# Side-chain chemistry of a minibinder against a TlpA family reductase

A protein surface that mixes nonpolar and charged groups poses a problem of balance. Covering its nonpolar side chains releases water favorably, but burying its charges is costly unless they find suitable partners. The target here, a TlpA family protein disulfide reductase from Gemmatimonadetes, presents such a surface to a minibinder of 63 residues. All structures and binding effects described below are computed predictions, and none has been measured.

Target sequence: MRRAALGALALATIAAGCGGGERDGAAGDAARAPEPAERAPASYRPLPALEVTHLDGRPADLDQFRGRVVVLNLWATWCIPCRDEMPELQQMHAKYAADPLEVVGISIDEGDVALVEGFLEEFDITYPNFLGDGPGLTQALDLYPGVPHTLLVDAEGLIRGYWGGRFHPFEPATTALVERVLSEAQ

Starting binder sequence: MNLQSFEDLIEIIAFFLKHKYGKKFSKEEIEEFLKKEGFDPEELYPSNPERLKEIVEEFLKQQ

Modelled complex:
Amino acid sequence: MRRAALGALALATIAAGCGGGERDGAAGDAARAPEPAERAPASYRPLPALEVTHLDGRPADLDQFRGRVVVLNLWATWCIPCRDEMPELQQMHAKYAADPLEVVGISIDEGDVALVEGFLEEFDITYPNFLGDGPGLTQALDLYPGVPHTLLVDAEGLIRGYWGGRFHPFEPATTALVERVLSEAQ
Amino acid sequence: MNLQSFEDLIEIIAFFLKHKYGKKFSKEEIEEFLKKEGFDPEELYPSNPERLKEIVEEFLKQQ
């Protein structure tokens, strides 16, 4: 039995999170209206087709995850904030496996598969990982170049959340959004 | 200097040496190199893959 816990908190992440500046939210305002929105804005866009490959180089298709809530993470072995967040992403994968939520990594390490495999092994990362072309991925997603980027994609394939830079999956607002999206998929 | 950033730099360099070059070095050896050369770990935040490659290659050149 899944609890529809506290989905209202997720709204703050979406409304403030476009562009990766959650620490900079409300910059420059002196006062606010006391009535924030209770539900997420209706600005959901479908996840575009992304060109990815399996670690062995075979073409892959992320549509295999359709019907599940997906946390999509663009990363690289040379990216320090990516390395900082992935243990928590692994914890998220374990916590929500039965819901189900799929954490999916896409590495932009330019053909250095040995580095990617070494990282996944050393950090005990068990969620699926693929390879992608960094510029192609950020262009398709309409995101600034670089990593990390994290997207929350619902079971219908619609983008429900975005974090640029270090992702904190267990921040209360983030947990609330994730659990609301999971409850909607029931 | 941020101690966590310096430790991160040592760990990434050790990781690259192991998985890309098949070579193992202790953290102390890498730390001594970084101190000797005066590399600032802030050069790699949040990401600087070209600079990381330069640092790793310079380390290997001195071995």
């Amino acid at each position: 039995m899944r609890r529809a816990a506290l989905g209202a908190l997720a709204l703050a992440t979406i409304a403030a999170g476009c562009g990766g500046g959650e620490r900079d939210g409300a910059a420059g305002d002196a006062a606010r209206a006391p009535e924030p929105a209770e539900r997420a804005p209706a600005s959901y866009r479908p996840l575009p087709a992304l060109e990815v490959t399996h670690l062995d180089g075979r073409p892959a298709d992320l549509d295999q995850f359709r019907g599940r809530v997906v946390v999509l993470n663009l990363w690289a072995t040379w990216c320090i904030p990516c390395r900082d967040e992935m243990p928590e992403l692994q914890q998220m994968h374990a916590k929500y496996a039965a819901d189900p939520l799929e954490v999916v990594g896409i590495s932009i390490d330019e053909g250095d598969v040995a580095l990617v495999e070494g990282f996944l092994e050393e950090f005990d990362i068990t969620y699926p990982n693929f390879l992608g072309d960094g510029p192609g991925l950020t262009q398709a997603l309409d995101l600034y170049p670089g990593v990390p980027h994290t997207l929350l994609v619902d079971a219908e394939g619609l983008i429900r959340g975005y974090w640029g830079g270090r992702f904190h999956p267990f921040e209360p607002a983030t947990t609330a959004l994730v659990e609301r999206v999971l409850s909607e998929a029931q | 200097m941020n101690l966590q950033s310096f430790e991160d730099l040592i760990e990434i360099i050790a990781f690259f040496l192991k998985h890309k070059y098949g070579k193992k070095f202790s953290k102390e050896e890498i730390e001594e190199f970084l101190k000797k050369e005066g590399f600032d770990p802030e050069e790699l935040y949040p990401s600087n893959p070209e600079r990381l490659k330069e640092i790793v290659e310079e380390f290997l050149k001195q071995q």

Each step makes two replacements in the current lead, the best design so far, and they are carried forward only if the variant is favored over it. Replaced positions always belong to the binder, and target residues are identified as such.

## 1. Positions 20 and 45

Changing K to W at position 20 and Y to T at position 45 is predicted to impair binding severely. In the starting binder, K20 on helix 1 forms a salt bridge with target D112 and lies against target L115, while the loop residue Y45 covers target I80. Tryptophan cannot supply the charge, and threonine offers much less surface than tyrosine. Either loss could matter, but the variant has no reliable bound model in which to check.

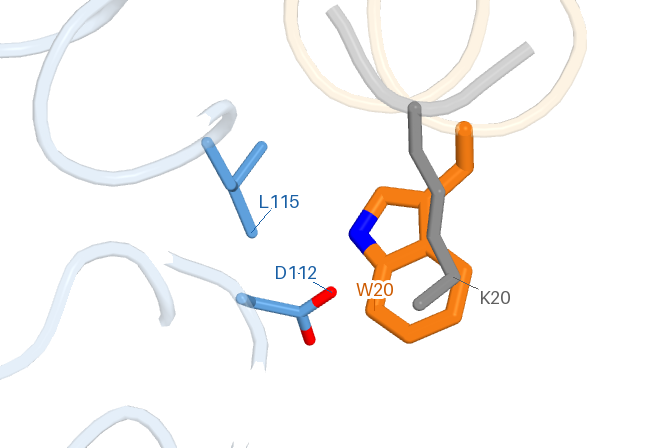
K to W at position 20 near target D112 and L115, with the old side chain gray, the new one orange and target residues blue. Dashes in these pictures mark polar contacts in a single prediction; the text goes by what most predictions agree on, which may be fewer bonds.

## 2. Positions 12 and 15

With I to E at position 12 and F to Y at position 15, the modelled interface deteriorates sharply. Both sit on helix 1, where binder I12 meets target I80 and R83, and binder F15 rests among target T77, L115, G118, F119 and E122. The variant cannot be placed with confidence. A carboxylate and a hydroxyl are probably costly to bury in these partly nonpolar surroundings, although their effects cannot be separated.

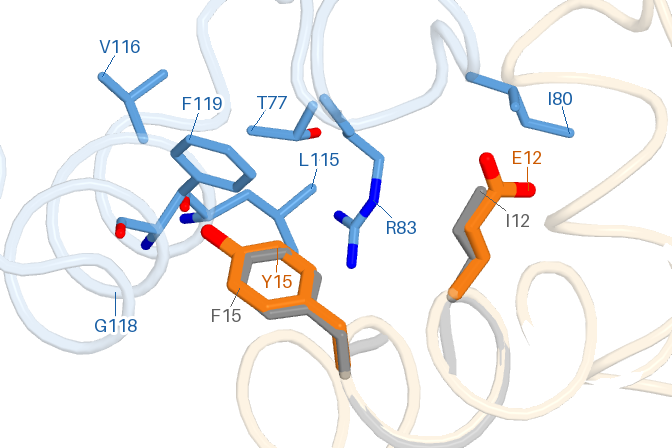
I to E at position 12 and F to Y at position 15, overlaid on the earlier pose near target I80, R83, L115 and F119.

## 3. Positions 44 and 51

The combination of L to E at position 44 and R to K at position 51 is favored by the calculation. Binder L44, in a loop, only grazes target I80, and the glutamate has no persistent target contact. Position 51, on helix 3, has none before or after. Glutamate may suit an exposed loop better than leucine, but the binder also adopts a different pose, and direct contacts do not explain the gain. This variant becomes the current lead.

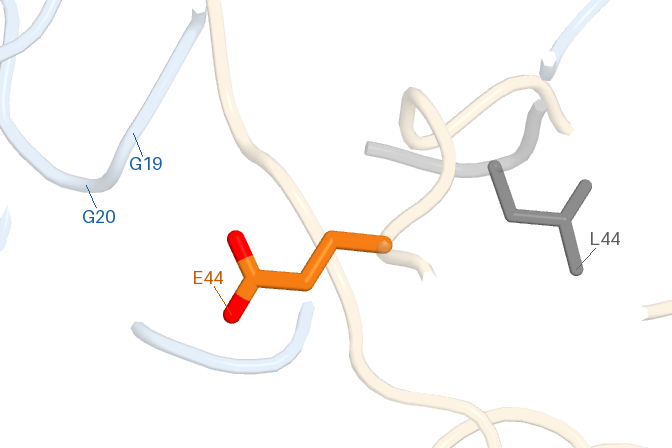
L to E at position 44 near target G19 and G20, with the old binder overlaid on the new pose.

## 4. Positions 3 and 56

After L to Y at position 3 and V to S at position 56, the modelled interface improves. Position 3, in the N-terminal loop, trades a glancing contact with target G19 for one with target E22, while position 56 on helix 3 stays out of steady contact. As the pose shifts, binder E11 settles against target R83 and binder F39 against target L11, and binder N2 leaves target P81. The benefit therefore seems indirect. Both replacements join the current lead.

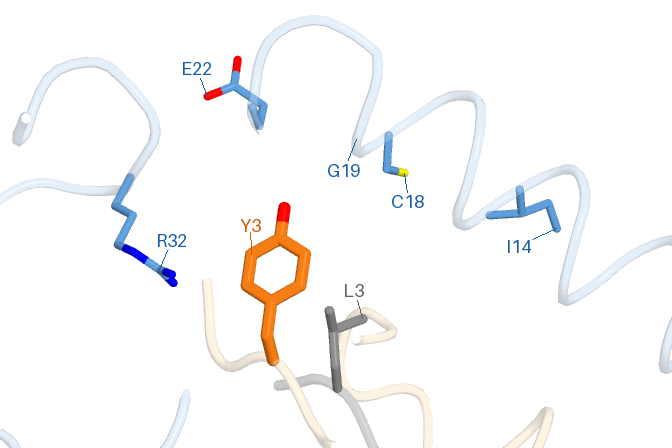
L to Y at position 3, with target residues including G19 and E22.

## 5. Positions 47 and 49

The calculation strongly disfavors S to F at position 47 together with P to N at position 49. The loop phenylalanine brushes target W78 just as serine does. On helix 3, binder N49 keeps proline's contact with that tryptophan and adds hydrogen bonds to target D112 and the backbone of target D109. These additions do not explain the decline. Losing proline's backbone restraint may contribute, and hydrogen bonds bring little if they merely replace bonds to water.

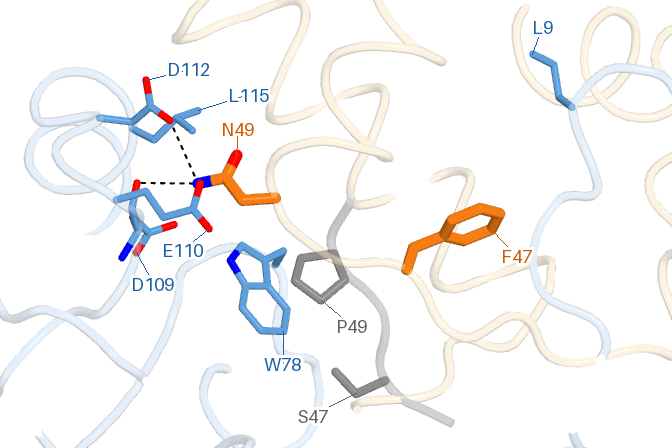
S to F at position 47 and P to N at position 49, near target W78, D109 and D112.

## 6. Positions 12 and 15

Introducing I to Q at position 12 and F to L at position 15 is predicted to impair binding greatly. In the current lead, I12 lies against target W78 and I80, and F15 spans target T77, L115, G118 and F119. No dependable pose emerges for the variant. Glutamine brings a polar amide to a hydrophobic contact, while leucine, though nonpolar, may be too small to stand in for the ring.

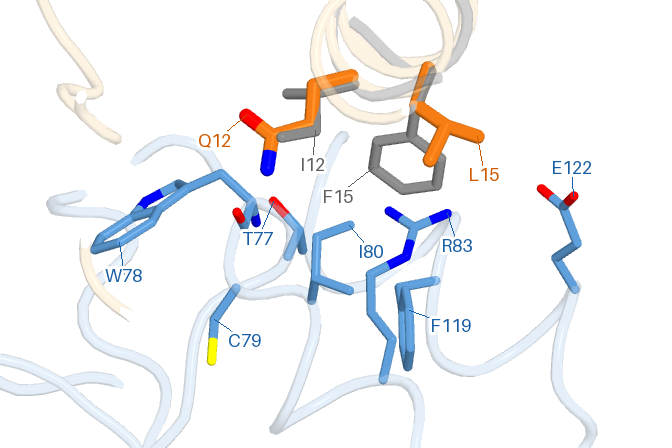
I to Q at position 12 and F to L at position 15, overlaid on the earlier pose near target T77, W78, I80 and F119.

## 7. Positions 15 and 19

When F to L at position 15 is paired with H to Y at position 19, the modelled interface deteriorates severely. Binder H19, a helical turn beyond F15, also touches target L115 and G118 and hydrogen bonds to target E122. The variant's placement is uncertain. A longer tyrosine may be unable to reproduce that bond, and the recurrence of leucine in a poor variant hints, without proof, that position 15 needs its ring.

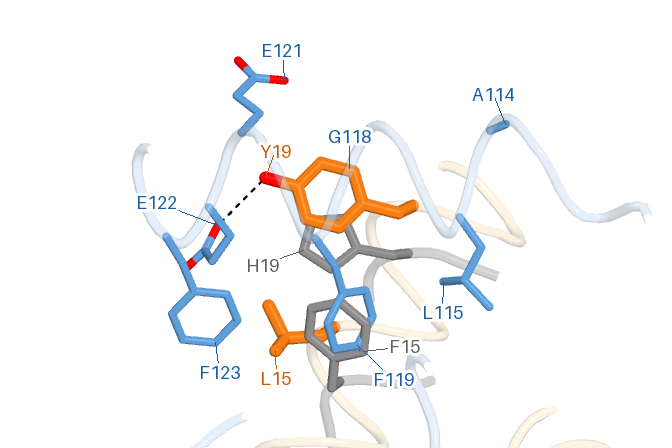
F to L at position 15 and H to Y at position 19, near target L115, G118, F119 and E122.

## 8. Positions 18 and 51

The replacements K to E at position 18 and K to Q at position 51 are disfavored by the calculation. Binder K18 on helix 1 forms a salt bridge with target E122, whereas glutamate makes no lasting contact and is plausibly repelled. Position 51, which touches target L11 in the current lead, moves to target L9. The shifted binder also loses, among other contacts, the hydrogen bond from its Q4 to the backbone of target W78.

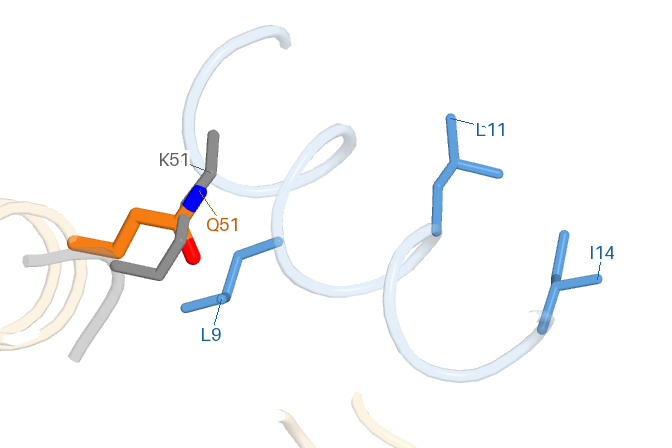
K to Q at position 51, with target L9, L11 and I14.

## 9. Positions 18 and 46

Changing K to R at position 18 and P to W at position 46 is predicted to impair binding. Arginine preserves the salt bridge with target E122. The binder's loop residue P46 rests on target A15, but tryptophan only skims target W78 and I80 in a different overall pose. Since the charge pair survives, exchanging a compact, rigid residue for a bulky one is the likelier cause, though it is not tested alone.

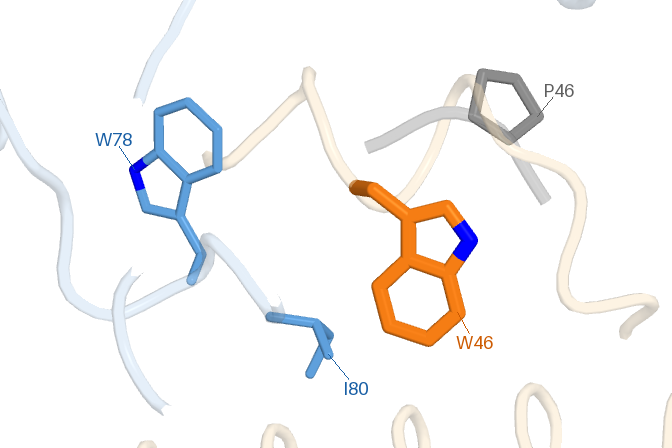
P to W at position 46 near target W78 and I80, with the old binder overlaid on the new pose.

## 10. Positions 11 and 20

With E to D at position 11 and K to Q at position 20, the modelled interface deteriorates greatly. These helix 1 residues both form salt bridges in the current lead, E11 with target R83 and K20 with target D112. Aspartate keeps the charge but shortens the reach, and glutamine keeps much of the reach but removes the charge. Both pairings may suffer, although the calculation finds no trustworthy pose to confirm it.

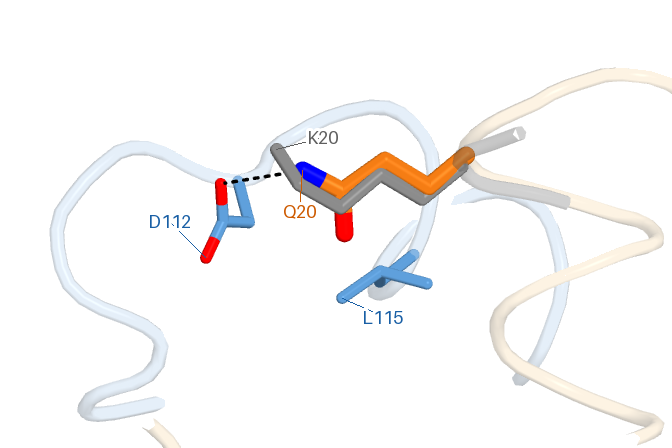
K to Q at position 20, with target D112 and L115.

## 11. Positions 12 and 39

Together, I to F at position 12 and F to Y at position 39 are strongly disfavored by the calculation. Binder I12 fits against target W78 and I80, and the binder's loop residue F39 against target A8 and L11. The variant has no well-defined bound arrangement. Phenylalanine is hydrophobic but may have an unsuitable shape for position 12, and tyrosine adds a hydroxyl beside side chains that cannot hydrogen bond to it.

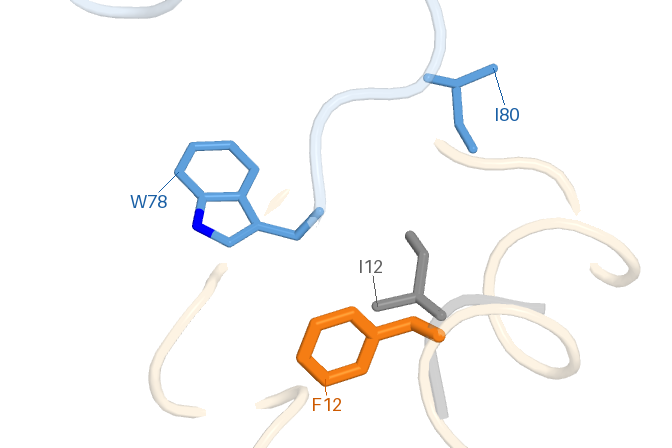
I to F at position 12, overlaid on the earlier pose beside target W78 and I80.

## 12. Positions 3 and 16

The pairing of Y to D at position 3 with F to R at position 16 is predicted to impair binding. Position 3 gives up only a marginal contact with target E22. On helix 1, binder F16 covers target W78 and L115; arginine keeps the leucine contact and pairs with target D112, but leaves the tryptophan. Binder K53 meanwhile loses its bridge to the same aspartate, so the variant appears to sacrifice aromatic packing merely to swap one salt bridge for another.

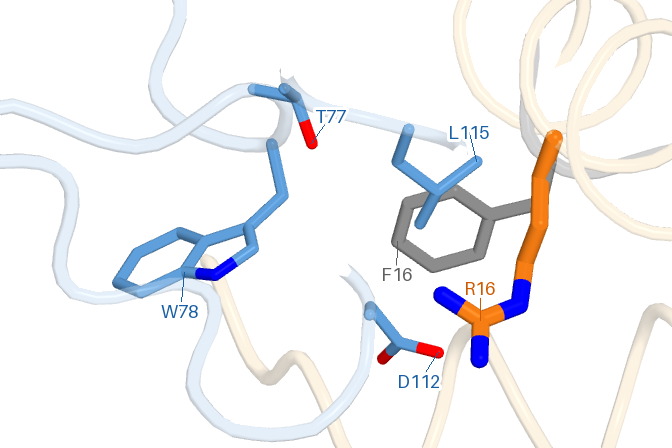
F to R at position 16, with target T77, W78, D112 and L115.

## 13. Positions 37 and 53

Following E to R at position 37 and K to L at position 53, the modelled interface deteriorates sharply. Binder E37 on helix 2 touches target A8, and binder K53 on helix 3 pairs with target D112. Neither new residue holds a target contact, and the pose shifts. The missing salt bridge is a plausible cause, but the charge reversal on helix 2 may contribute as well.

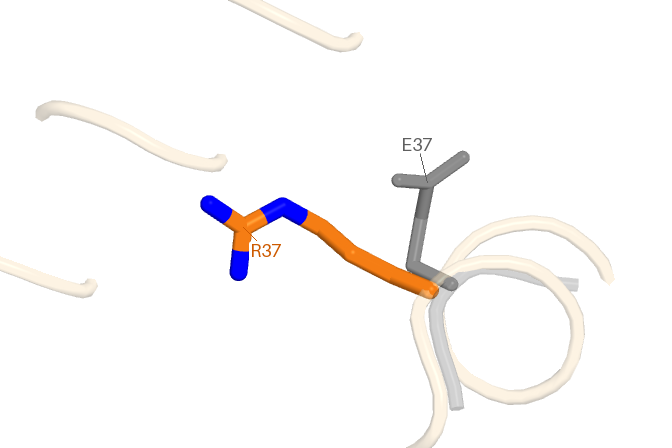
E to R at position 37, with the old binder overlaid on the new pose and no target residue near enough to draw.

## 14. Positions 44 and 47

Changing E to K at position 44 and S to P at position 47 leaves predicted binding about the same. In this loop, lysine loses glutamate's faint contact with target R23, while proline sits more fully against target W78. Binder E11 and F39 also lose their packing against target R83 and L11, respectively, which suggests that those contacts are dispensable or compensated here. The current lead is retained.

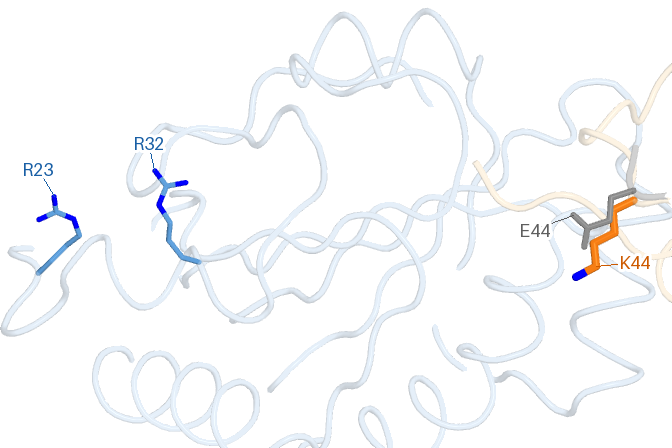
E to K at position 44, with target R23 and R32.

## 15. Positions 39 and 49

The variant with F to Y at position 39 and P to K at position 49 is strongly disfavored by the calculation. Tyrosine leaves target A8 and L11 and scarcely reaches target A5. Lysine stays on target W78, gaining a salt bridge to target D112 and a hydrogen bond to the backbone of target D109. However, binder E11 loses its bridge to target R83, and binder Q4 its bond to the target W78 backbone. The local gains may be outweighed by this wider rearrangement.

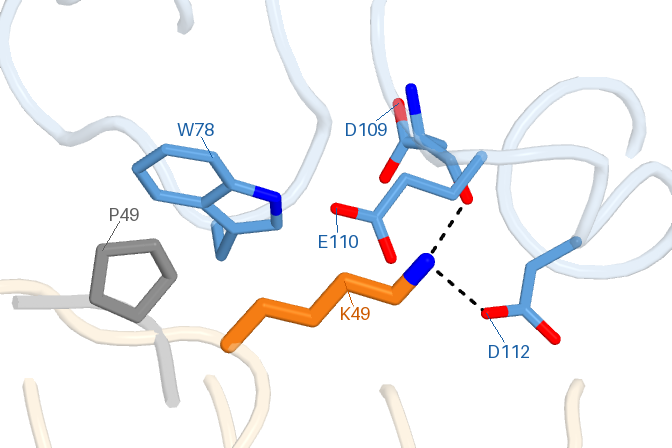
P to K at position 49, with target W78, D109, E110 and D112.

## 16. Positions 19 and 47

With H to T at position 19 and S to E at position 47, the modelled interface deteriorates. Threonine still touches target L115 but loses histidine's contact with target G118 and its hydrogen bond to target E122. Binder F15 also withdraws from that glycine, while the new glutamate lies against target W78. The shorter side chain at position 19 probably leaves this end of helix 1 less well seated.

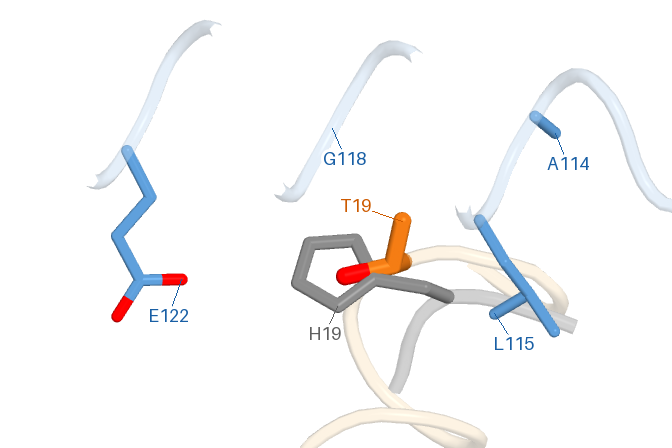
H to T at position 19, with target A114, L115, G118 and E122.

## 17. Positions 11 and 53

Introducing E to Q at position 11 and K to N at position 53 is predicted to impair binding. Neutral amides replace the partners of two salt bridges: binder Q11 only brushes target I80 and R83, and binder N53 hardly reaches target D112. Binder S47 gains packing against target W78, apparently without making up the difference. The result suggests that polarity alone cannot replace complementary charge at one or both positions.

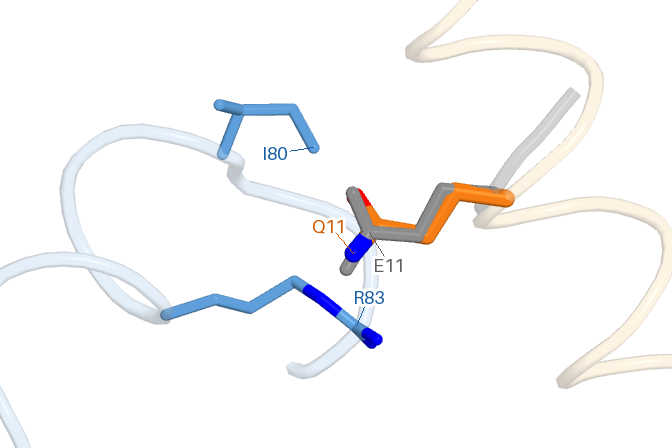
E to Q at position 11, with target I80 and R83.

## What the target asks of a binder

The best design overall is the lead from step 4, which the calculation strongly favors over the start and models with a confident interface. It carries L to Y at position 3, L to E at position 44, R to K at position 51 and V to S at position 56.

Final binder sequence: MNYQSFEDLIEIIAFFLKHKYGKKFSKEEIEEFLKKEGFDPEEEYPSNPEKLKEISEEFLKQQ

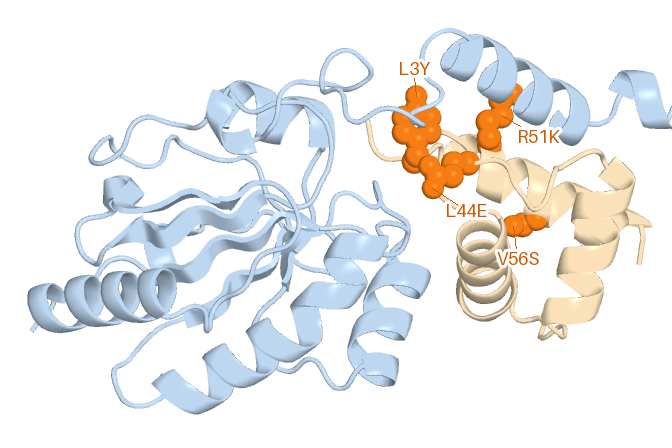
The final complex, with the target pale blue, the binder pale orange and side chains that differ from the start as orange spheres.

The predictions favor a closely fitted hydrophobic face on helix 1: isoleucine at position 12 against target W78 and I80, and phenylalanines at positions 15 and 16 across target W78, L115 and F119. Around it they favor complementary charges with enough reach, namely binder E11 for target R83, a positive residue at position 18 for target E122, and binder K20 and K53 for target D112. Histidine at position 19 adds both packing and a hydrogen bond. Away from helix 1, prolines at positions 46 and 49 and phenylalanine at position 39 appear worth keeping.

Because all replacements come in pairs, these assignments remain inferences. The predictions argue against resizing the hydrophobic residues or making them polar, against removing the surrounding charges, and against adding polar contacts at the expense of existing ones. They favor keeping the central face intact and varying peripheral positions such as 3, 44 and 56, where more polar side chains accompany the predicted gains.